# Side-chain requirements of a minibinder against restriction endonuclease subunit S

An exposed helix poses a chemical problem: a binder must cover its nonpolar side chains while accommodating the charges among them. The site examined here, on restriction endonuclease subunit S from Methanobrevibacter, was largely helical, with leucines and isoleucines interspersed among lysines and glutamates.

Target sequence, possibly one domain of the protein: MIKIQIKKLSEISEIYTGVRLNRLKDHNTSLKKVIKKISSEDILEYDYSIESVSNSINDKFISRKNDIIISLLDPGAICKLESEGLIIPMQFAIIRLHENYDADFIINLLKSDLFERELVKLTEGTGIRIIKSSYLKELKLPIPDFEKQQKTGELLSLIEKKIVLNTKIIELEKQAKKAILNKTLGGN

Starting binder, 64 residues: MKILKKIIKVYVEFAEVTLEFLKALREWKKEDDDDDDDDDDDDVELIDEEYEGIKRYKKKLKKF

In silico complex, binder last:
Amino acid sequence: MIKIQIKKLSEISEIYTGVRLNRLKDHNTSLKKVIKKISSEDILEYDYSIESVSNSINDKFISRKNDIIISLLDPGAICKLESEGLIIPMQFAIIRLHENYDADFIINLLKSDLFERELVKLTEGTGIRIIKSSYLKELKLPIPDFEKQQKTGELLSLIEKKIVLNTKIIELEKQAKKAILNKTLGGN
Amino acid sequence: MKILKKIIKVYVEFAEVTLEFLKALREWKKEDDDDDDDDDDDDVELIDEEYEGIKRYKKKLKKF
Repeated sequence: MIKIQIKKLSEISEIYTGVRLNRLKDHNTSLKKVIKKISSEDILEYDYSIESVSNSINDKFISRKNDIIISLLDPGAICKLESEGLIIPMQFAIIRLHENYDADFIINLLKSDLFERELVKLTEGTGIRIIKSSYLKELKLPIPDFEKQQKTGELLSLIEKKIVLNTKIIELEKQAKKAILNKTLGGN
Repeated sequence: MKILKKIIKVYVEFAEVTLEFLKALREWKKEDDDDDDDDDDDDVELIDEEYEGIKRYKKKLKKF
């Protein structure tokens, strides 16, 4: 029998709003990447921090493997980080799981319909789709024991890999159609 | 065409991930069972046989 406990996100993780950065100059060479934009799958865009800013940033705002970040300005944009050493700026919240909580399981739970419904309840009356990090702390999640989290998280991550590969196949098939037609019509 | 070879390589990778998924599914099901069942051993052997078949197919694909 699987035992599930209802826990607040703040009980299973450390939650931070990302670091406030001074204006970044695009023409400057930098030492560290800054996360600029994410999707539900990956980091889409980076900015760059100049050397003096990078060295002064508190380590808690530097990404660690398995950190979960959520856009506070674009609800629905949430991803699990695979890369260390990225600067996480203030438009994101950082969800850094405690021991005994599996990132692959938790990210999939946060992407589920349960999270969307809870998030809508927390943003009612704001008029703007902006998430305050204090709302994340109160989010309640059904959490099984760690071993079940690990096995379920692995299973879900493998399904995600299959989805990505199927999407890639679809795009390659579309390209093959174009290539065959072009060759038939005398394209180089 | 090089694009068709790319498609085949992705299908092979998908098959490998699917076998990893089936192994993970077996371990996930074991956690819910109160009994050790010989059916689990049969499932493992079947998955391993299919994985070996995929490896041999990958070798043939590289040579082709």

All structures and outcomes were computed, and no affinity measurements support them. The binder met the site mainly through its first helix, where the mutations lay unless otherwise noted. At each step a script mutated the current lead, the best design up to that point. Residues numbered above 64 always belong to the target.

## Step 1: F21Y+E45K

Binder Phe21 lay against target Leu155, Leu158 and Ile159, while Glu45, in the second helix, had no persistent contact. The variant's predicted binding outperformed the starting design, making it the current lead. Tyr21 kept those partners and also reached Lys162, although some contacts elsewhere lapsed, including the hydrogen bond from binder Trp28 to Thr152. A ring with a polar tip plausibly suited a nonpolar patch bordered by lysine, but a contribution from Lys45, still outside the interface, could not be excluded.

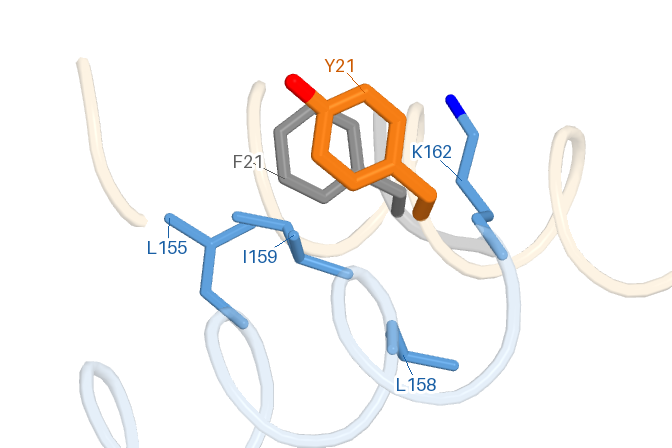
F21Y beside target Leu155, Leu158, Ile159 and Lys162, with the old side chain gray, the new one orange and target residues blue. The close-ups each come from a single predicted structure, whose polar contacts are dashed; the description keeps to bonds found in a majority of the models.

## Step 2: I7M+E13K

Binder Ile7 touched target Leu172, and Glu13 touched Leu165. Carrying I7M+E13K, the binder was expected to attach less firmly, and the pair was discarded. Both replacements kept their partners and binder Phe14 gained Ile169, so the contacts did not explain the decline.

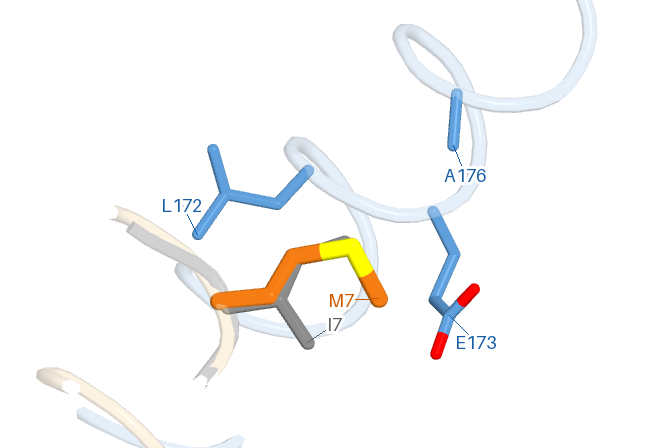
I7M with target Leu172, Glu173 and Ala176.

## Step 3: Y11Q+E13K+E31R

Binder Tyr11 touched Ile169 and hydrogen-bonded to Glu173, Glu13 met Leu165, and Glu31 formed a salt bridge with Lys151 near the like-charged Glu147. With these mutations, the design was predicted to be a weaker binder than the current lead and was dropped. Gln11 and Lys13 retained the nonpolar contacts, but the hydrogen bond and salt bridge vanished, and Arg31 only grazed Lys151. These losses, or added positive charge facing a lysine-rich surface, may have been responsible.

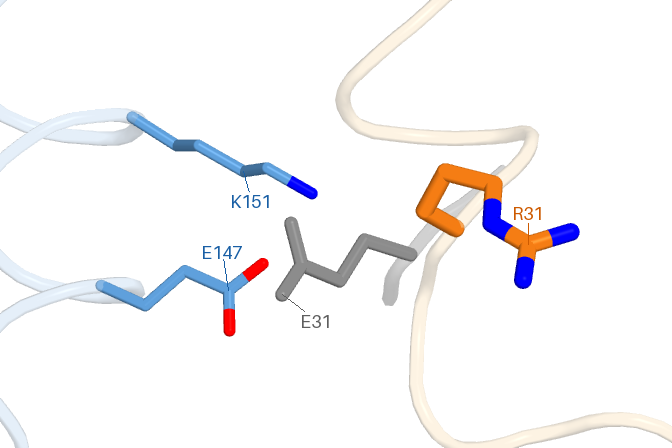
E31R with target Glu147 and Lys151.

## Step 4: L25V+W28L

Binder Leu25 and Trp28 both covered target Leu155, and Trp28 also lay along Lys151. When L25V+W28L was modeled, the complex was greatly destabilized, and the current lead stood. Val25 scarcely reached Leu155, and Leu28 kept only Lys151. Shrinking both side chains probably uncovered the target leucine, although their separate costs were unresolved.

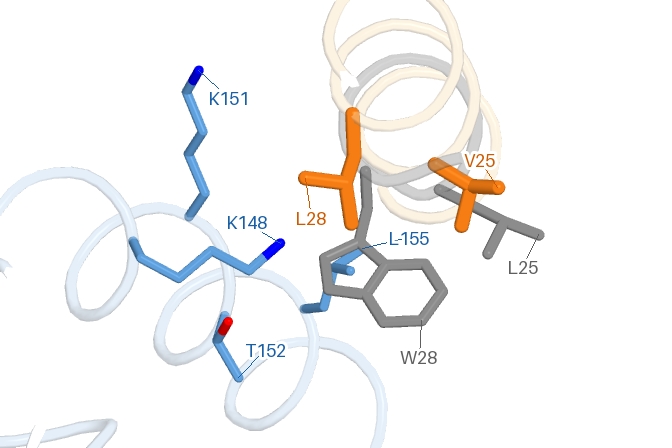
L25V+W28L with target Lys148, Lys151, Thr152 and Leu155.

## Step 5: Y11K

Binder Tyr11 rested against Ile169 and hydrogen-bonded to Glu173. Upon Y11K, the complex was predicted to form more readily, and this variant became the current lead. Lys11 kept Ile169 without the hydrogen bond, while binder Ile7 gained Glu173 and Val17 gained Lys161. Lysine's methylene chain could plausibly cover the isoleucine while its charge complemented Glu173, though no salt bridge appeared in this model.

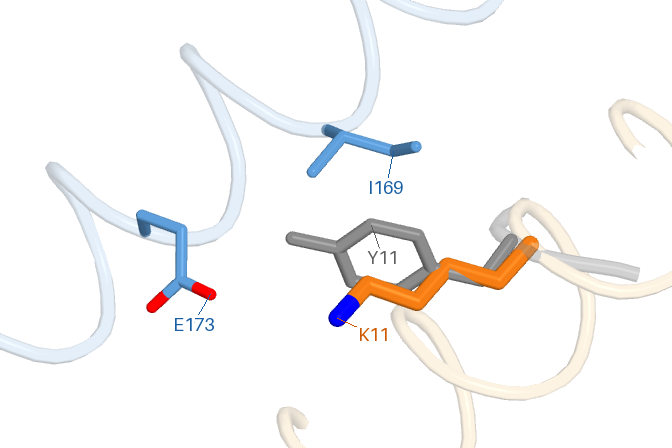
Y11K with target Ile169 and Glu173.

## Step 6: V10S+L25M

Binder Val10 nestled among Leu165, Lys168 and Ile169, and Leu25 touched Leu155. The variant's computed binding fell far below that of the current lead, which was retained. Ser10 reached only Ile169, Met25 kept Leu155, and binder Val17 lost Lys161 and Leu165. A small polar residue in a nonpolar niche seemed the likelier cause, although it was not tested alone.

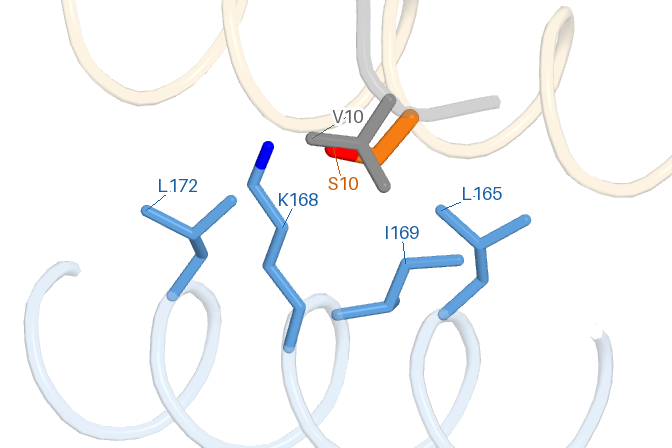
V10S with target Leu165, Lys168, Ile169 and Leu172.

## Step 7: V10P+E13A

Binder Val10 occupied the same niche, sharing Leu165 with Glu13. Carrying V10P+E13A, the binder was expected to attach much less firmly, and neither mutation was kept. Ala13 still met Leu165, but Pro10 touched only Lys168 and binder Lys6 lost Leu172. Proline lacks a backbone amide hydrogen and may have distorted the helix, outweighing a new salt bridge from binder Lys11 to Glu173.

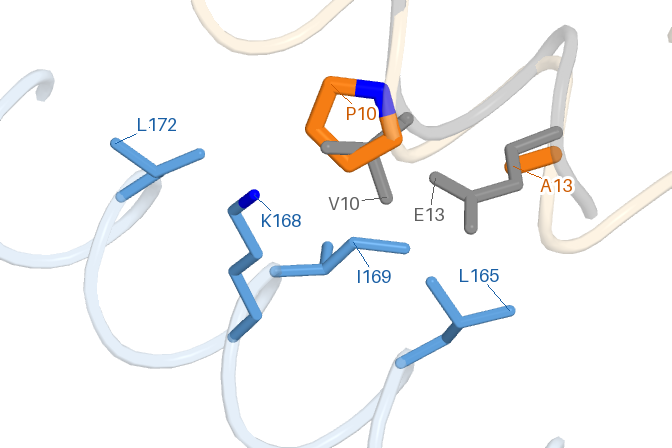
V10P+E13A with target Leu165, Lys168, Ile169 and Leu172.

## Step 8: K6Q

Binder Lys6 leaned against target Leu172. With K6Q, the design was predicted to bind no differently from the current lead, which stayed in place. Gln6 preserved the contact, suggesting that the side chain's methylenes mattered more here than its charge.

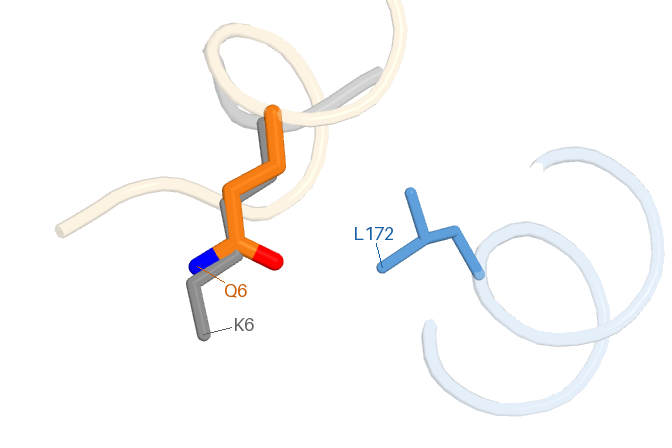
K6Q with target Leu172.

## Step 9: Y21E

Binder Tyr21 spanned Leu155, Leu158, Ile159 and Lys162. When Y21E was modeled, the complex was destabilized, so tyrosine remained. Glu21 formed a salt bridge with Lys162 and kept Leu158 and Ile159, but lost Leu155. Among other shifts, binder Lys11 lost Ile169 and Val17 lost Leu165. The ion pair apparently could not replace the ring's nonpolar coverage.

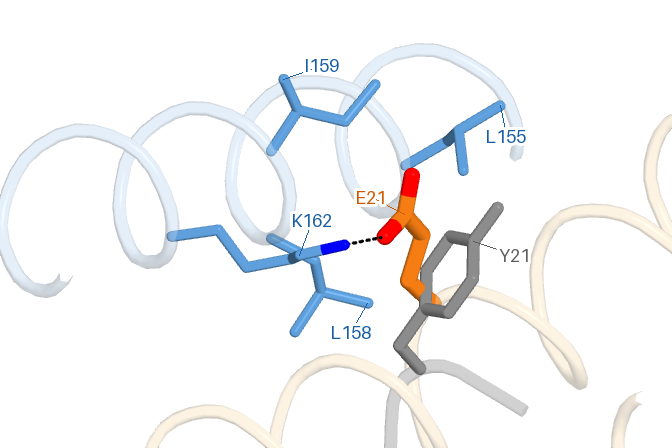
Y21E with target Leu155, Leu158, Ile159 and Lys162.

## Step 10: F14W

Binder Phe14 contacted Lys162, Leu165 and Asn166. Upon F14W, the modeled complex formed about as readily, and the current lead was unchanged. Trp14 kept Leu165 and hydrogen-bonded to Asn166 but lost Lys162, an exchange that may have balanced out.

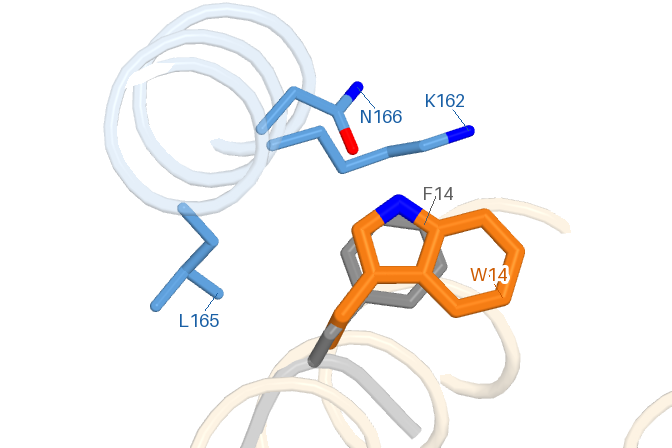
F14W with target Lys162, Leu165 and Asn166.

## Step 11: F14E+D36L

Binder Phe14 again began against Lys162, Leu165 and Asn166, while loop residue Asp36 had no lasting partner. The variant's predicted binding paralleled the current lead, and it was not adopted. Glu14 retained Leu165, formed a salt bridge with Lys162 and hydrogen-bonded to Asn166, while Leu36 stayed off the interface. Polar bonds probably compensated for the ring on this partly polar patch.

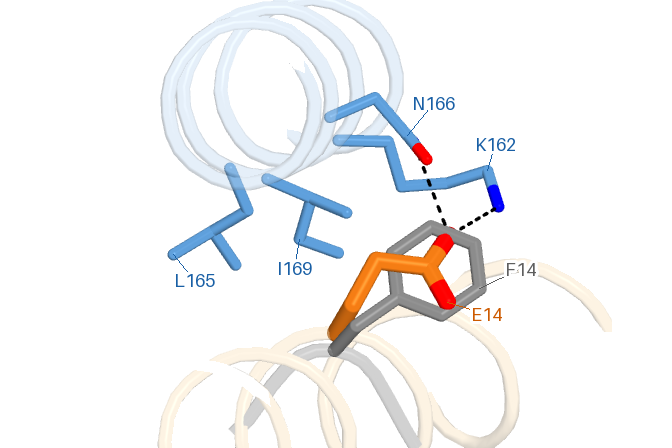
F14E with target Lys162, Leu165, Asn166 and Ile169.

## Step 12: L25I+E31A

Binder Leu25 touched Leu155, and Glu31 lay against Lys151 near Glu147. Carrying L25I+E31A, the binder was expected to attach less firmly, and the pair was set aside. Ile25 kept Leu155 and Ala31 kept Lys151, but binder Tyr21 lost Leu158 and Thr18 lost Lys162. Isoleucine's branching near the backbone may have disturbed neighboring packing, or alanine may have offered too little surface despite removing the charge repulsion.

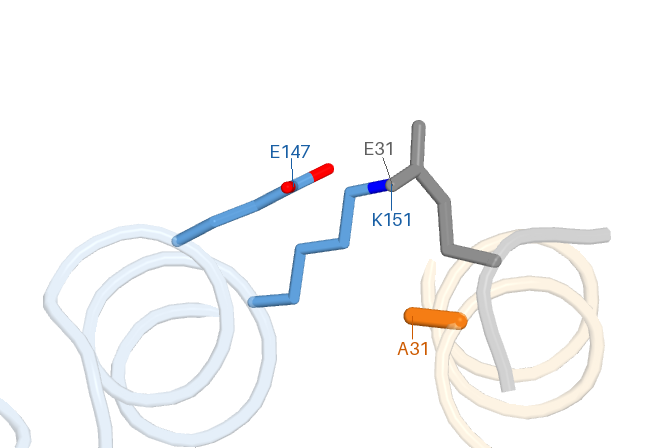
E31A with target Glu147 and Lys151.

## Step 13: K6R+V17L+Y21F

Binder Lys6 met Leu172, Val17 met Lys161 and Leu165, and Tyr21 extended from the Leu155 patch to Lys162. With all three mutations, the design was predicted to be a weaker binder than the current lead and was rejected. Arg6 kept its partner and Leu17 added Lys162, which Phe21 no longer reached. Binder Glu13 lost Leu165, and Asp32 lost its salt bridge with Lys148. The result was consistent with a useful tyrosine hydroxyl but did not isolate it.

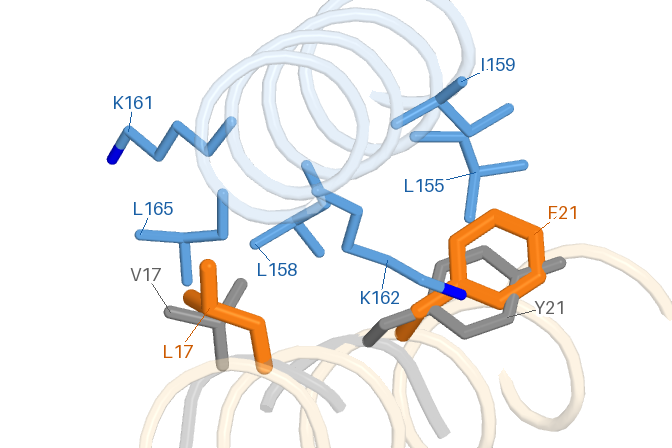
V17L+Y21F with target Leu155, Leu158, Ile159, Lys161, Lys162 and Leu165.

## Step 14: E20R+A24V+E31L

Binder Glu20 touched Leu158, Ala24 touched Glu154, and Glu31 met Lys151 close to Glu147. When E20R+A24V+E31L was modeled, the complex was stabilized, and the variant became the current lead. Arg20 kept Leu158, Val24 added Leu155 and Leu158, and Leu31 lay across Glu147, Lys148 and Lys151. Binder Glu27 gained a salt bridge with Lys151, and Trp28 a hydrogen bond to Thr152. Fuller packing and relief of repulsion probably helped, though no single mutation could be credited.

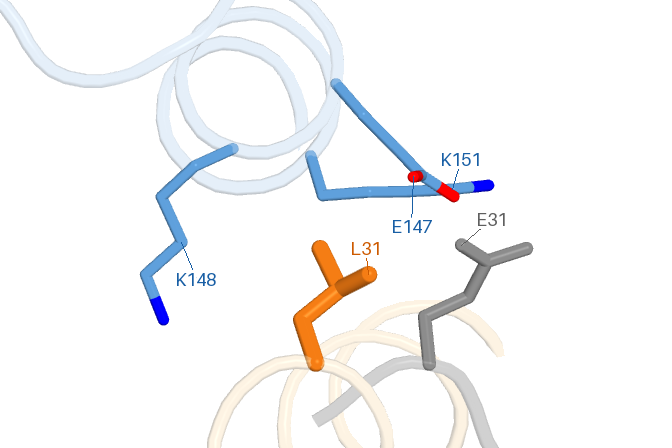
E31L with target Glu147, Lys148 and Lys151.

## Step 15: F14E+T18S+D32F

Binder Phe14 contacted Lys162, Leu165 and Asn166, Thr18 brushed Lys162, and loop residue Asp32 grazed target Ile2 and Lys148. Upon mutation, the complex was predicted to form about as readily, leaving the current lead in place. Glu14 made a salt bridge with Lys162 and a hydrogen bond to Asn166, Ser18 hydrogen-bonded to Lys162, and Phe32 settled against target Ile2 and Lys148. Binder Trp28 lost Lys148, so some new contact may merely have replaced old.

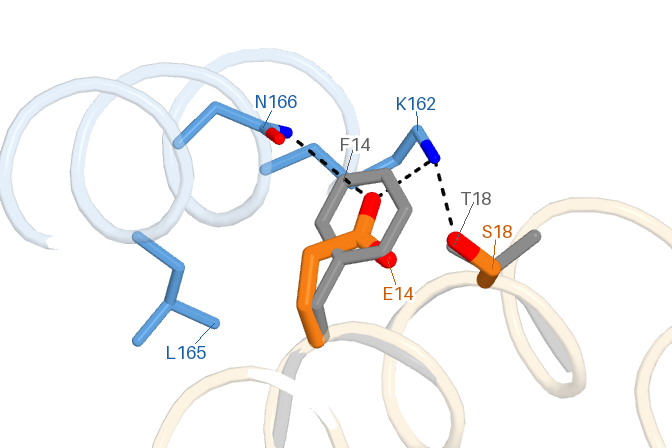
F14E+T18S with target Lys162, Leu165 and Asn166.

## Step 16: F14E

Binder Phe14, still against Lys162, Leu165 and Asn166, was now mutated alone. The F14E variant's computed binding roughly matched the current lead, which was kept. Glu14 retained Leu165 and repeated its polar bonds, while binder Thr18 hydrogen-bonded to Lys162. These gains probably just repaid the costs of removing the ring and stripping water from a charge.

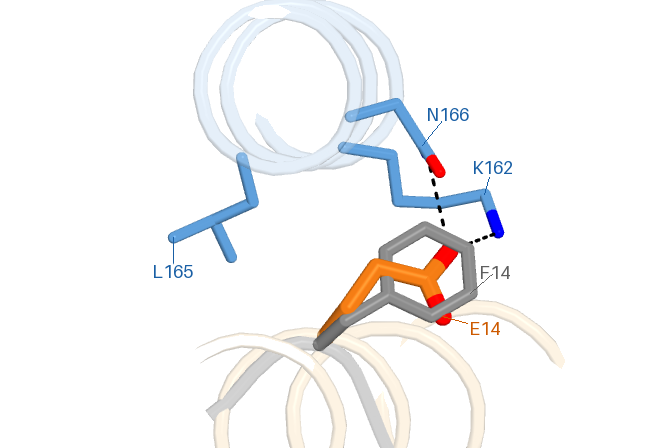
F14E with target Lys162, Leu165 and Asn166.

## Step 17: K6Q+D32F

Binder Lys6 touched Leu172, and Asp32 lay at the fringe of target Ile2 and Lys148. Carrying K6Q+D32F, the binder was expected to attach less firmly, and the pair was discarded. Gln6 kept Leu172, Phe32 engaged target Ile2 and Lys148, and binder Trp28 lost Lys148. The same changes had carried no evident penalty in steps 8 and 15, so the contacts left this outcome unexplained.

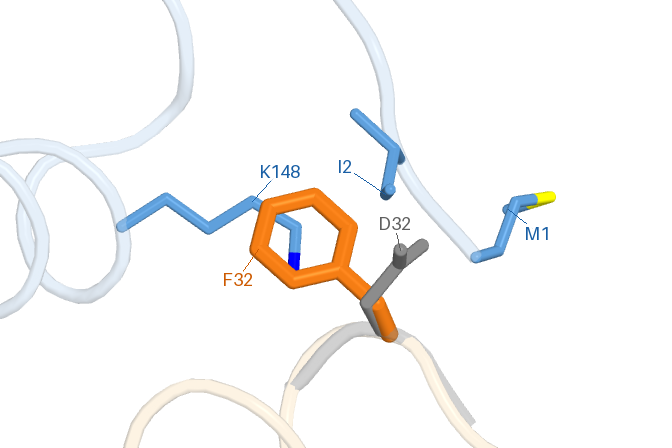
D32F with target Met1, Ile2 and Lys148.

## Final design: Y11K+E20R+F21Y+A24V+E31L+E45K

The best design overall emerged at step 14 and included the mutations of steps 1 and 5. Its predicted binding was far better than that of the starting design, and its interface was modeled with confidence.

Final sequence: MKILKKIIKVKVEFAEVTLRYLKVLREWKKLDDDDDDDDDDDDVKLIDEEYEGIKRYKKKLKKF

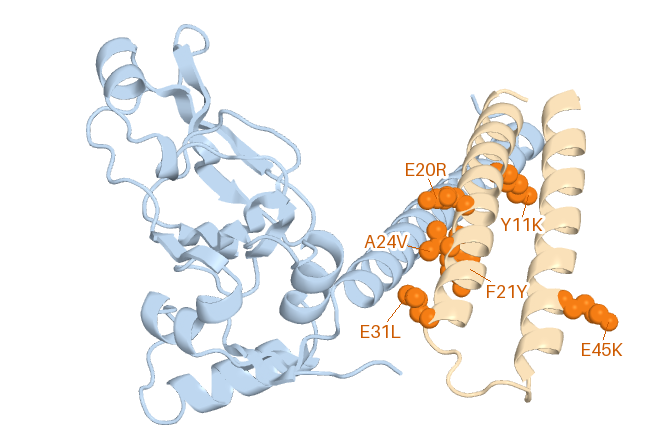
The final complex, with the target pale blue, the binder pale orange and side chains that differ from the start as orange spheres.

The predictions favored a binder helix that covered the target's nonpolar stripe from Leu155 to Leu172. Binder Val10, against Leu165 and Ile169, and Leu25 and Trp28, over Leu155, appeared to carry much of the interface, since the largest declines came from paired mutations involving them. Position 21 did best with tyrosine, which reached both the nonpolar patch and Lys162. Lysine was preferred at position 11, near Glu173, while Val24 and Leu31 extended the nonpolar coverage and were favored together with Arg20. Position 14 accepted either an aromatic ring or a glutamate paired with Lys162.

The predictions disfavored variants with serine or proline at binder position 10, smaller side chains at 25 and 28, or glutamate at 21, and both variants containing Lys13 also fell behind. Extra salt bridges and hydrogen bonds did not reliably improve predicted binding, so the models favored preserving nonpolar coverage first and matching the surrounding charges second.